The target is the IMS import disulfide relay-system CHCH-CHCH-like Cx9C domain-containing protein from Malassezia.

Target sequence: MEPLMESVGKQCQDQLAVFQRCIYVHRNDPASCTQPQQELAKCASNAVPMLQTIKRTCGHLIREYDQCLAANKDASSDELAVQCTSKLRALAECAEAVKLNSQTA

Starting minibinder sequence: NSIIEFLINFIGLNISGHGELATKILKAAVKGDPKKDIEELLEEFKEANKENPTAATFLRLIVKLLQRAKSEEEKAKVLEAAGIIFILRML

Modelled complex:
Amino acid sequence: MEPLMESVGKQCQDQLAVFQRCIYVHRNDPASCTQPQQELAKCASNAVPMLQTIKRTCGHLIREYDQCLAANKDASSDELAVQCTSKLRALAECAEAVKLNSQTA
Amino acid sequence: NSIIEFLINFIGLNISGHGELATKILKAAVKGDPKKDIEELLEEFKEANKENPTAATFLRLIVKLLQRAKSEEEKAKVLEAAGIIFILRML
């Protein structure tokens, strides 16, 4: 089975290229790339509809992960991993469970 | 393997406007380059992204997990999780 991100890369090449150029040109002002970011997000959702299901099902874990990174931005790499690896693992497991449920349906 | 190479480029080129450096760091971590060399690159990336520290923090975590991975399959899992998180934050 093709990885989810490979499908995005194949189907959203143009949106990825526009986004990548924008963040390069505006590397000191990433907020100016909101429009290309939204276009990439639309393309990704169309290419892999399961992404919306993962967001709905696992969205609280995304928030916990984001909060963990923010709280540990100044921590050592070892402490960052101690604090935040479980958040990444929980999100990855949630996404995998969504994938398996869609395959068995 | 080609899946790992794809994911390195997918994550590295889209994490920040310093995509060449980010991609270089991910490749070095996957190859098992010396930790000291990778830490020097990570400090350069952190300084380049000091206005937006989220990208540097994310990369530091992924690199640490790649350095702990014992197989190509574990490295692929780390990179796939990173790519999914990146995309989900955009939705």
């Amino acid at each position: 089975m093709e990885p989810l991100m490979e499908s995005v890369g194949k189907q959203c090449q143009d949106q990825l290229a526009v986004f990548q150029r924008c963040i390069y040109v505006h590397r000191n002002d990433p907020a100016s790339c909101t429009q290309p970011q939204q276009e990439l997000a639309k393309c990704a959702s169309n290419a892999v509809p399961m992404l919306q299901t993962i967001k709905r099902t696992c969205g609280h874990l995304i928030r916990e992960y984001d909060q963990c990174l923010a709280a540990n931005k100044d921590a050592s790499s070892d402490e960052l991993a101690v604090q935040c690896t479980s958040k990444l693992r929980a999100l990855a497991e949630c996404a995998e469970a969504v994938k398996l449920n869609s395959q068995t349906a | 393997n080609s899946i790992i190479e794809f994911l390195i480029n997918f994550i590295g080129l889209n994490i920040s406007g310093h995509g060449e450096l980010a991609t270089k760091i991910l490749k070095a971590a996957v190859k098992g380059d010396p930790k000291k060399d990778i830490e020097e690159l990570l400090e350069e990336f952190k300084e380049a992204n000091k206005e937006n520290p989220t990208a540097a923090t994310f990369l530091r975590l992924i690199v640490k997990l790649l350095q702990r991975a014992k197989s190509e399959e574990e490295k692929a899992k780390v990179l796939e999780a990173a790519g999914i998180i990146f995309i989900l934050r955009m939705l």

Every structure here is predicted, and every effect on binding is a computational judgment of the modelled interface rather than a measurement.

The first trial takes the starting binder as the reference and mutates glycine 17 to glutamine and leucine 88 to methionine; the prediction is no real difference. Gln17 reaches from a loop to the target's Pro30. On helix 5, Met88 keeps the target's Ile54, Lys55 and Ile62 while trading Leu51 for Cys58 and Leu91, so one hydrophobe seems to stand in for another. Neither mutation is kept.

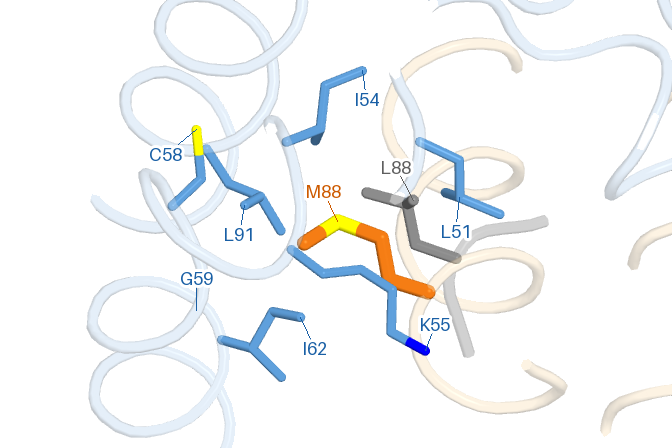
Leucine 88 to methionine, with the old side chain gray, the new one orange and target residues blue, including Leu51, Ile54, Lys55 and Ile62. Dashes in these pictures mark polar contacts in a single prediction; the description keeps to bonds found in a majority of the models.

Carrying glutamate 80 to tyrosine and glycine 83 to asparagine, the binder is essentially unchanged in predicted binding. Tyr80 hydrogen-bonds to the target's backbone at Met1 instead of Leu4, and Asn83 rests against the target's Met5. The target's N-terminal end appears to accommodate both, and the reference stands.

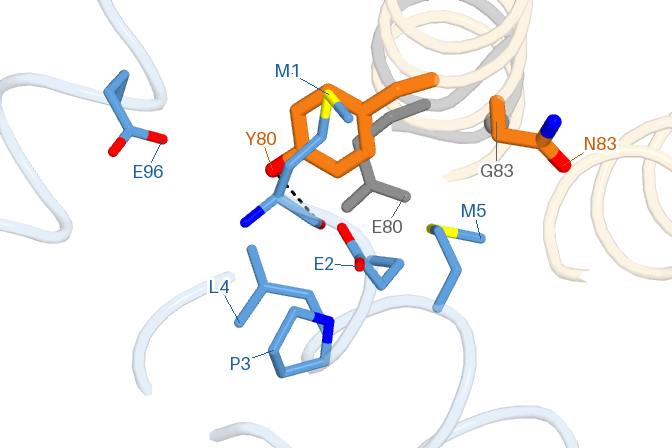
Glutamate 80 to tyrosine and glycine 83 to asparagine, beside the target's Met1 through Met5.

Mutating phenylalanine 10 to leucine and isoleucine 87 to arginine severely compromises predicted affinity. In the reference, Phe10 covers the target's Met5, Val8 and Leu16, and Ile87 meets its Met5, Ala44 and Leu51. The variant cannot be placed reliably, so I can only infer that shrinking one hydrophobe and charging another spoils this nonpolar patch. Both are dropped.

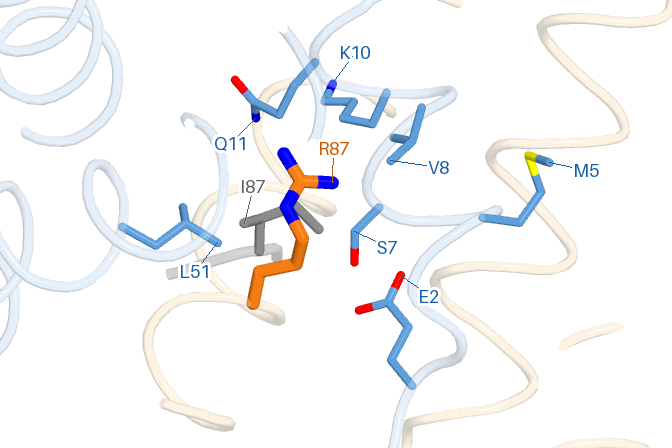
Isoleucine 87 to arginine, with the target's Met5, Val8 and Leu51.

The variant with leucine 61 to phenylalanine and lysine 64 to isoleucine is predicted to bind much like the reference, which stays. On helix 4, Phe61 spreads onto the target's Leu69, Cys84, Thr85 and Leu88. Ile64 gives up a salt bridge to the target's Asp78, but the binder's Arg68 takes it over, perhaps compensating.

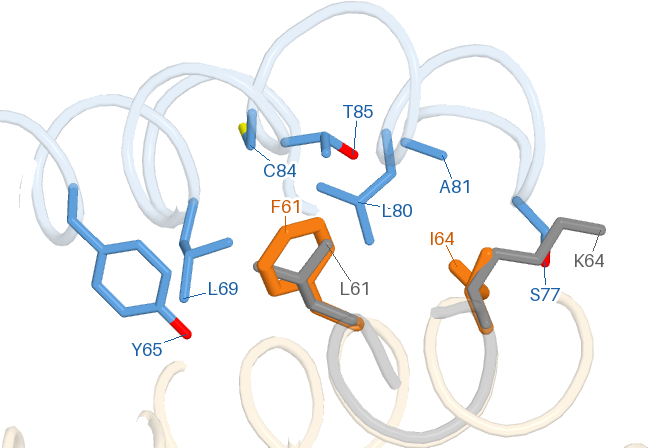
Leucine 61 to phenylalanine and lysine 64 to isoleucine, near the target's Tyr65, Ser77 and Leu80.

Next come phenylalanine 58 to glutamate and isoleucine 87 to leucine; the computed verdict is strongly beneficial. Glu58 on helix 4 still lies against the target's Tyr65 and Leu69, and adds a hydrogen bond to that tyrosine, which phenylalanine cannot offer. Leu87 keeps the target's Met5 and Leu51 but leaves Ala44, while the binder's Phe6 shifts onto the target's Val8, Gln13 and Leu16. The hydrogen bond is an attractive explanation, though neither mutation is tested alone. This becomes the reference.

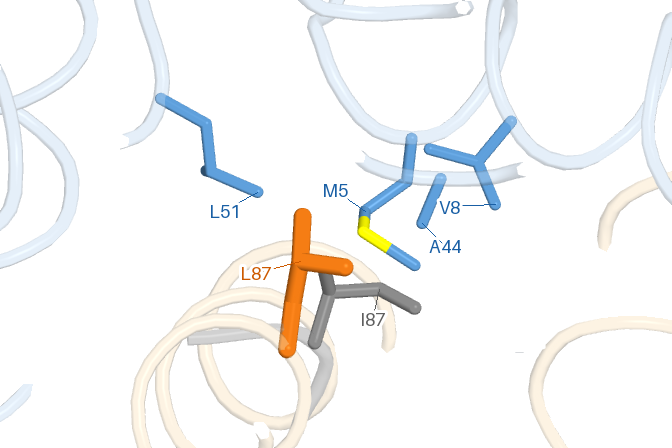
Isoleucine 87 to leucine, among the target's Met5, Val8, Ala44 and Leu51.

Here the model has asparagine 9 to aspartate and glycine 83 to tyrosine, which appear to impair binding greatly. Position 9 on helix 1 only grazes the target's Gln20 either way. Tyr83 presses on the target's Met5, which glycine scarcely reaches, and helix 1 loses contacts with the target's Glu6, Val8 and Gln13. The ring may crowd this corner, although the new charge could also matter. Neither is kept.

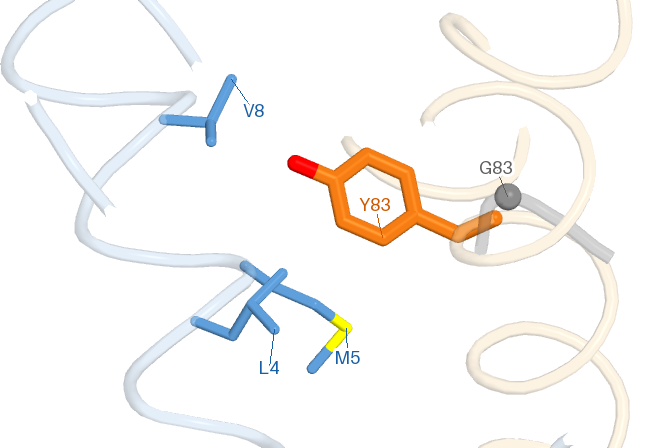
Glycine 83 to tyrosine, beside the target's Leu4, Met5 and Val8.

For isoleucine 84 to phenylalanine with arginine 89 to glycine, the prediction is weaker binding. Phe84 stays on the target's Leu4, Met5 and Ala95 and reaches Leu51 and Ile54. Gly89 forfeits the salt bridge to the target's Asp66 and may loosen helix 5, either of which could contribute. The reference holds.

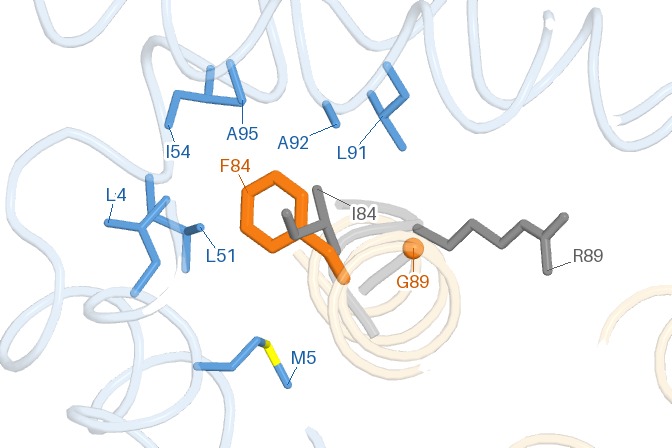
Isoleucine 84 to phenylalanine and arginine 89 to glycine, with the target's Leu4, Met5, Leu51 and Ala95.

With leucine 61 to glutamate and leucine 87 to glutamate, the binder is impaired in modelled binding. Glu61 hydrogen-bonds to the target's Tyr65 and Thr85, but the binder's Glu58 loses its own bond to that tyrosine. Glu87 leaves the target's Met5 and sits against Ala44 and Leu51. Burying carboxylates in place of leucines probably costs more than the new bonds return, and both are discarded.

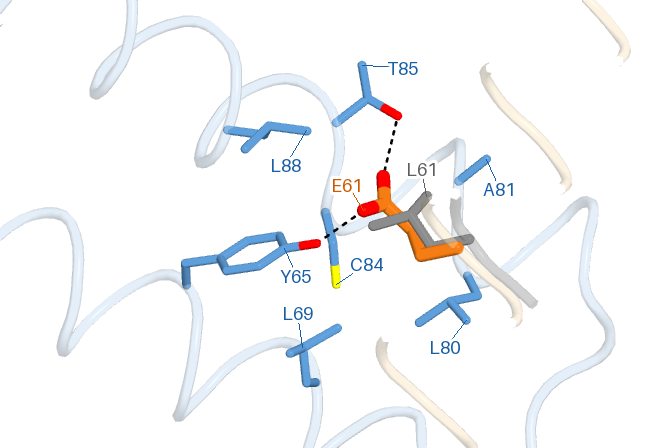
Leucine 61 to glutamate, near the target's Tyr65, Leu80 and Thr85.

Changing leucine 61 to isoleucine and isoleucine 85 to leucine sharply lowers predicted affinity. Ile61 loses the target's Tyr65 and Ala81 while gaining Leu69, Leu85 adds the target's Ile62, and the binder's Thr57 comes away from the target's Leu69 and Lys73. Leucine and isoleucine are isomers, so side-chain shape presumably matters here, beyond hydrophobicity. The reference is retained.

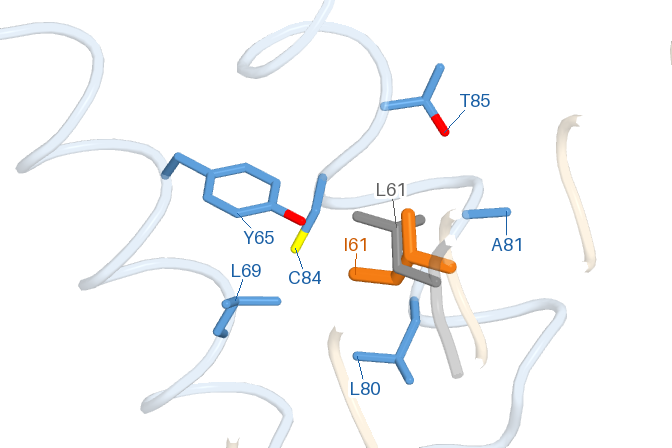
Leucine 61 to isoleucine, with the target's Tyr65, Leu69, Leu80 and Ala81.

The variant with glutamate 80 to aspartate and alanine 81 to leucine is about level with the reference in computed binding. Asp80 keeps the target's Pro3 and adds backbone hydrogen bonds at Leu4 and Met5. Leu81 extends from the target's Leu88 to Leu91 and Ala92. Contacts lost elsewhere, with the target's Gln13, Leu40 and Thr85, may offset these gains. Neither is adopted.

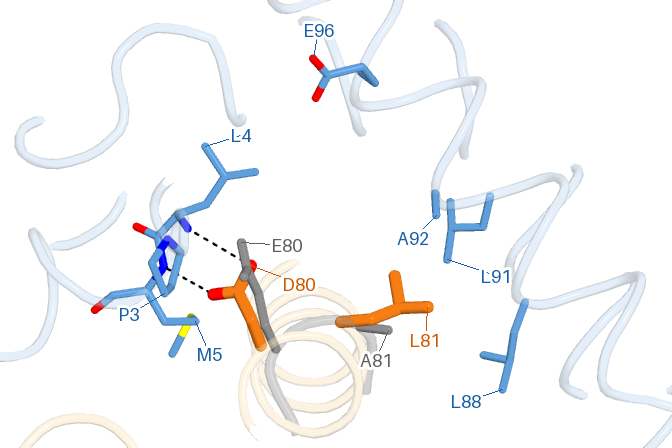
Glutamate 80 to aspartate and alanine 81 to leucine, near the target's Leu4, Met5, Leu88 and Ala92.

On lysine 64 to threonine with methionine 90 to valine, the computed verdict is detrimental. Thr64 still touches the target's Ser77 but cannot form the salt bridge to Asp78. Val90 keeps the target's Ala41 and exchanges Leu40 for Gln37. Lost charge or shorter hydrophobic reach could be responsible, and the reference stays.

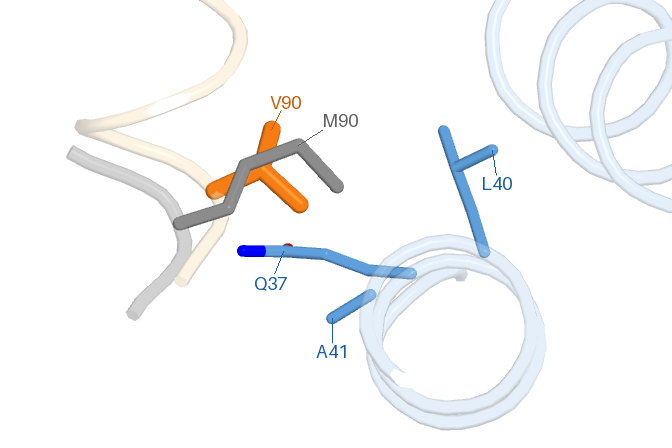
Methionine 90 to valine, beside the target's Gln37, Leu40 and Ala41.

Modelled next are leucine 13 to phenylalanine and isoleucine 85 to alanine, and they appear to enhance binding. Phe13 on helix 1 keeps the target's Phe19, Gln20 and Ile23, while the target's Leu16 passes to the binder's Phe10. Ala85 retains the target's Tyr65 but releases its Leu88 and Leu91. Aromatic packing may help, or the smaller residue may let helix 5 settle; the contacts do not decide. Both mutations enter the reference.

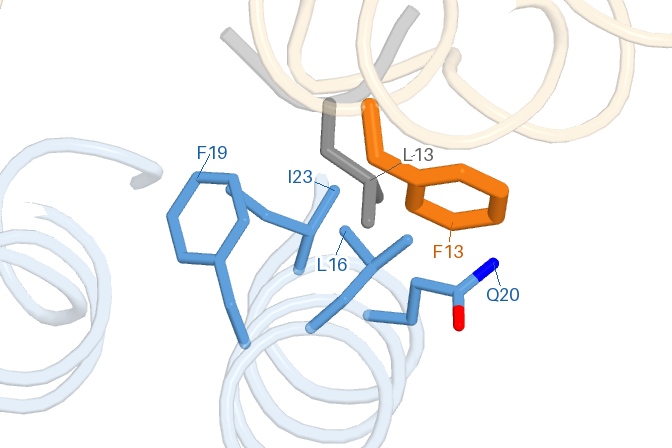
Leucine 13 to phenylalanine, against the target's Leu16, Phe19, Gln20 and Ile23.

For threonine 57 to lysine with arginine 60 to threonine, the prediction is worse binding. Arg60 donates hydrogen bonds to the target's backbone at Lys73 and Ala75, and also bonds to Ser77; Thr60 makes none of these. Lys57 takes over the backbone bonds but abandons the target's Leu69, apparently an incomplete replacement. Neither is kept.

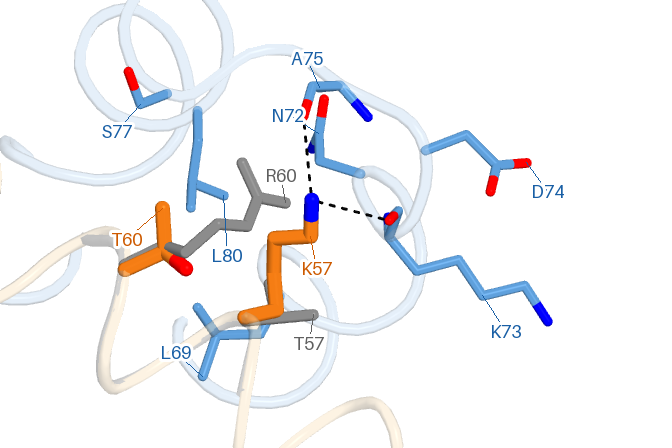
Threonine 57 to lysine and arginine 60 to threonine, by the target's Lys73, Ala75, Ser77 and Leu80.

Carrying glycine 83 to tyrosine and arginine 89 to histidine, the binder is severely impaired in predicted binding. His89 reduces the salt bridge with the target's Asp66 to a hydrogen bond. Tyr83 bonds to the target's Leu4 backbone and meets Met5, and helix 1 again loses contacts with the target's Glu6, Val8 and Gln13. That repetition casts suspicion on the tyrosine without isolating it. The reference stands.

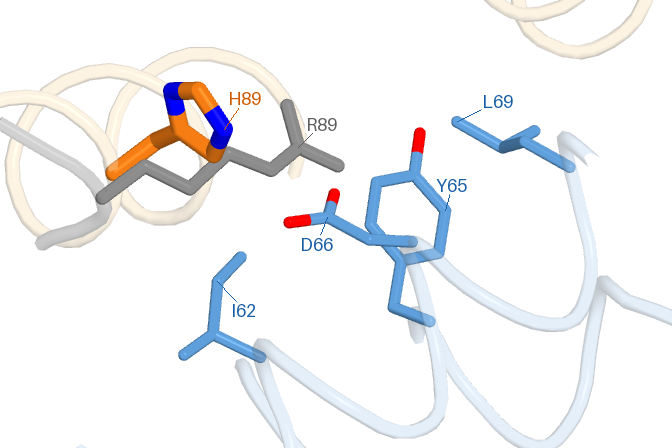
Arginine 89 to histidine, near the target's Ile62, Tyr65, Asp66 and Leu69.

Mutating leucine 7 to tyrosine and arginine 60 to lysine spares predicted affinity. Tyr7 touches the target's Met5 as leucine does. Lys60 loses the bonds to the target's Lys73 and Ser77 but keeps the one to Ala75, suggesting that a long, positive side chain suffices at this loop. Neither goes forward.

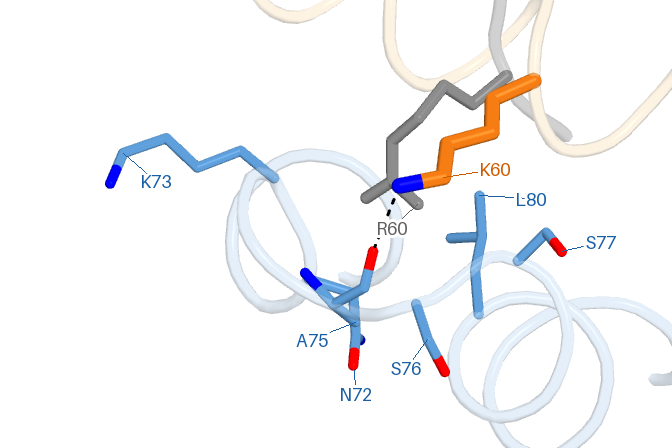
Arginine 60 to lysine, with the target's Lys73, Ala75, Ser76 and Ser77.

The variant with glutamate 80 to methionine and leucine 88 to tryptophan is a weaker predicted binder than the reference. Met80 gives up hydrogen bonds to the target's Leu4 and Met5 backbone. Trp88 reaches the target's Ala95, but both it and the binder's Leu87 leave the target's Leu51. The missing bonds or the bulky ring could account for this, and both mutations are dropped.

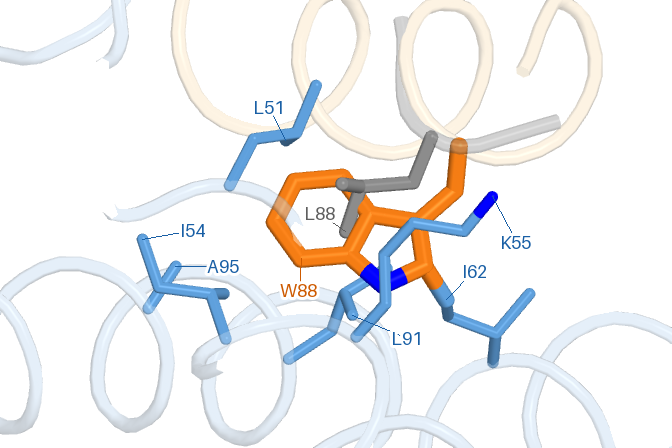
Leucine 88 to tryptophan, among the target's Leu51, Ile54, Lys55 and Ile62.

With phenylalanine 13 to tyrosine and isoleucine 84 to leucine, the computed effect is inconsequential. Tyr13 keeps the target's Phe19, Gln20 and Ile23. Leu84 only brushes the target's Leu4, Met5 and Ala95, where isoleucine sits snugly, so close packing there seems dispensable. The reference is unchanged.

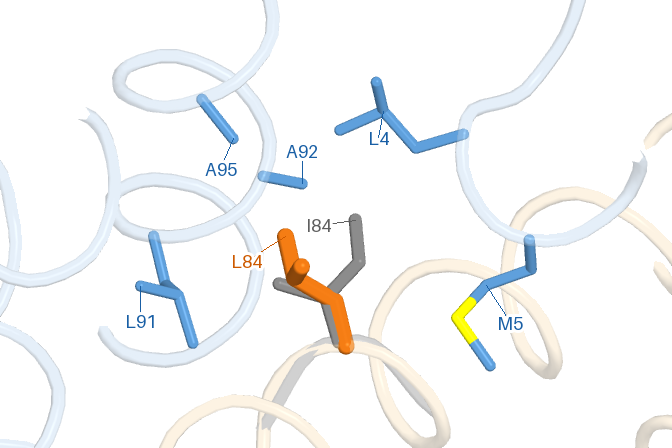
Isoleucine 84 to leucine, near the target's Leu4, Met5 and Ala95.

The best design overall carries leucine 13 to phenylalanine, phenylalanine 58 to glutamate, isoleucine 85 to alanine and isoleucine 87 to leucine. It is predicted to bind far better than the start, with a confidently modelled interface.

Final sequence: NSIIEFLINFIGFNISGHGELATKILKAAVKGDPKKDIEELLEEFKEANKENPTAATELRLIVKLLQRAKSEEEKAKVLEAAGIAFLLRML

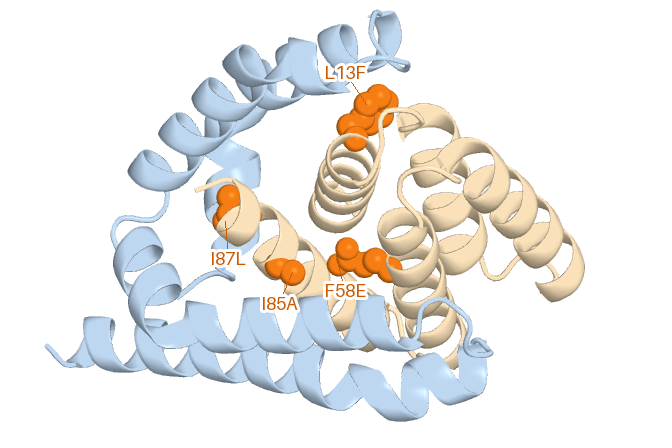
The whole final complex, with the target pale blue, the binder pale orange and side chains that differ from the start as orange spheres.

Against this target, the predictions favor a closely fitted hydrophobic face. On helix 1, that means aromatic rings at binder positions 6, 10 and 13, covering the target from Met5 to Ile23. On helices 4 and 5, it means leucines at 61, 87 and 88, methionine at 90 and as little as alanine at 85. Around this face they favor polar partners: Glu58 for the target's Tyr65, a long cation at 60 for its Lys73 to Ser77 stretch, Lys64 or Arg68 for its Asp78, Arg89 for its Asp66, and a hydrogen-bonding side chain at 80 for its N-terminal backbone. They disfavor variants with charge at binder positions 61 or 87, tyrosine at 83, tryptophan at 88, or isoleucine at 61 alongside leucine at 85. Because every mutation comes with a partner, each single-position preference remains an inference.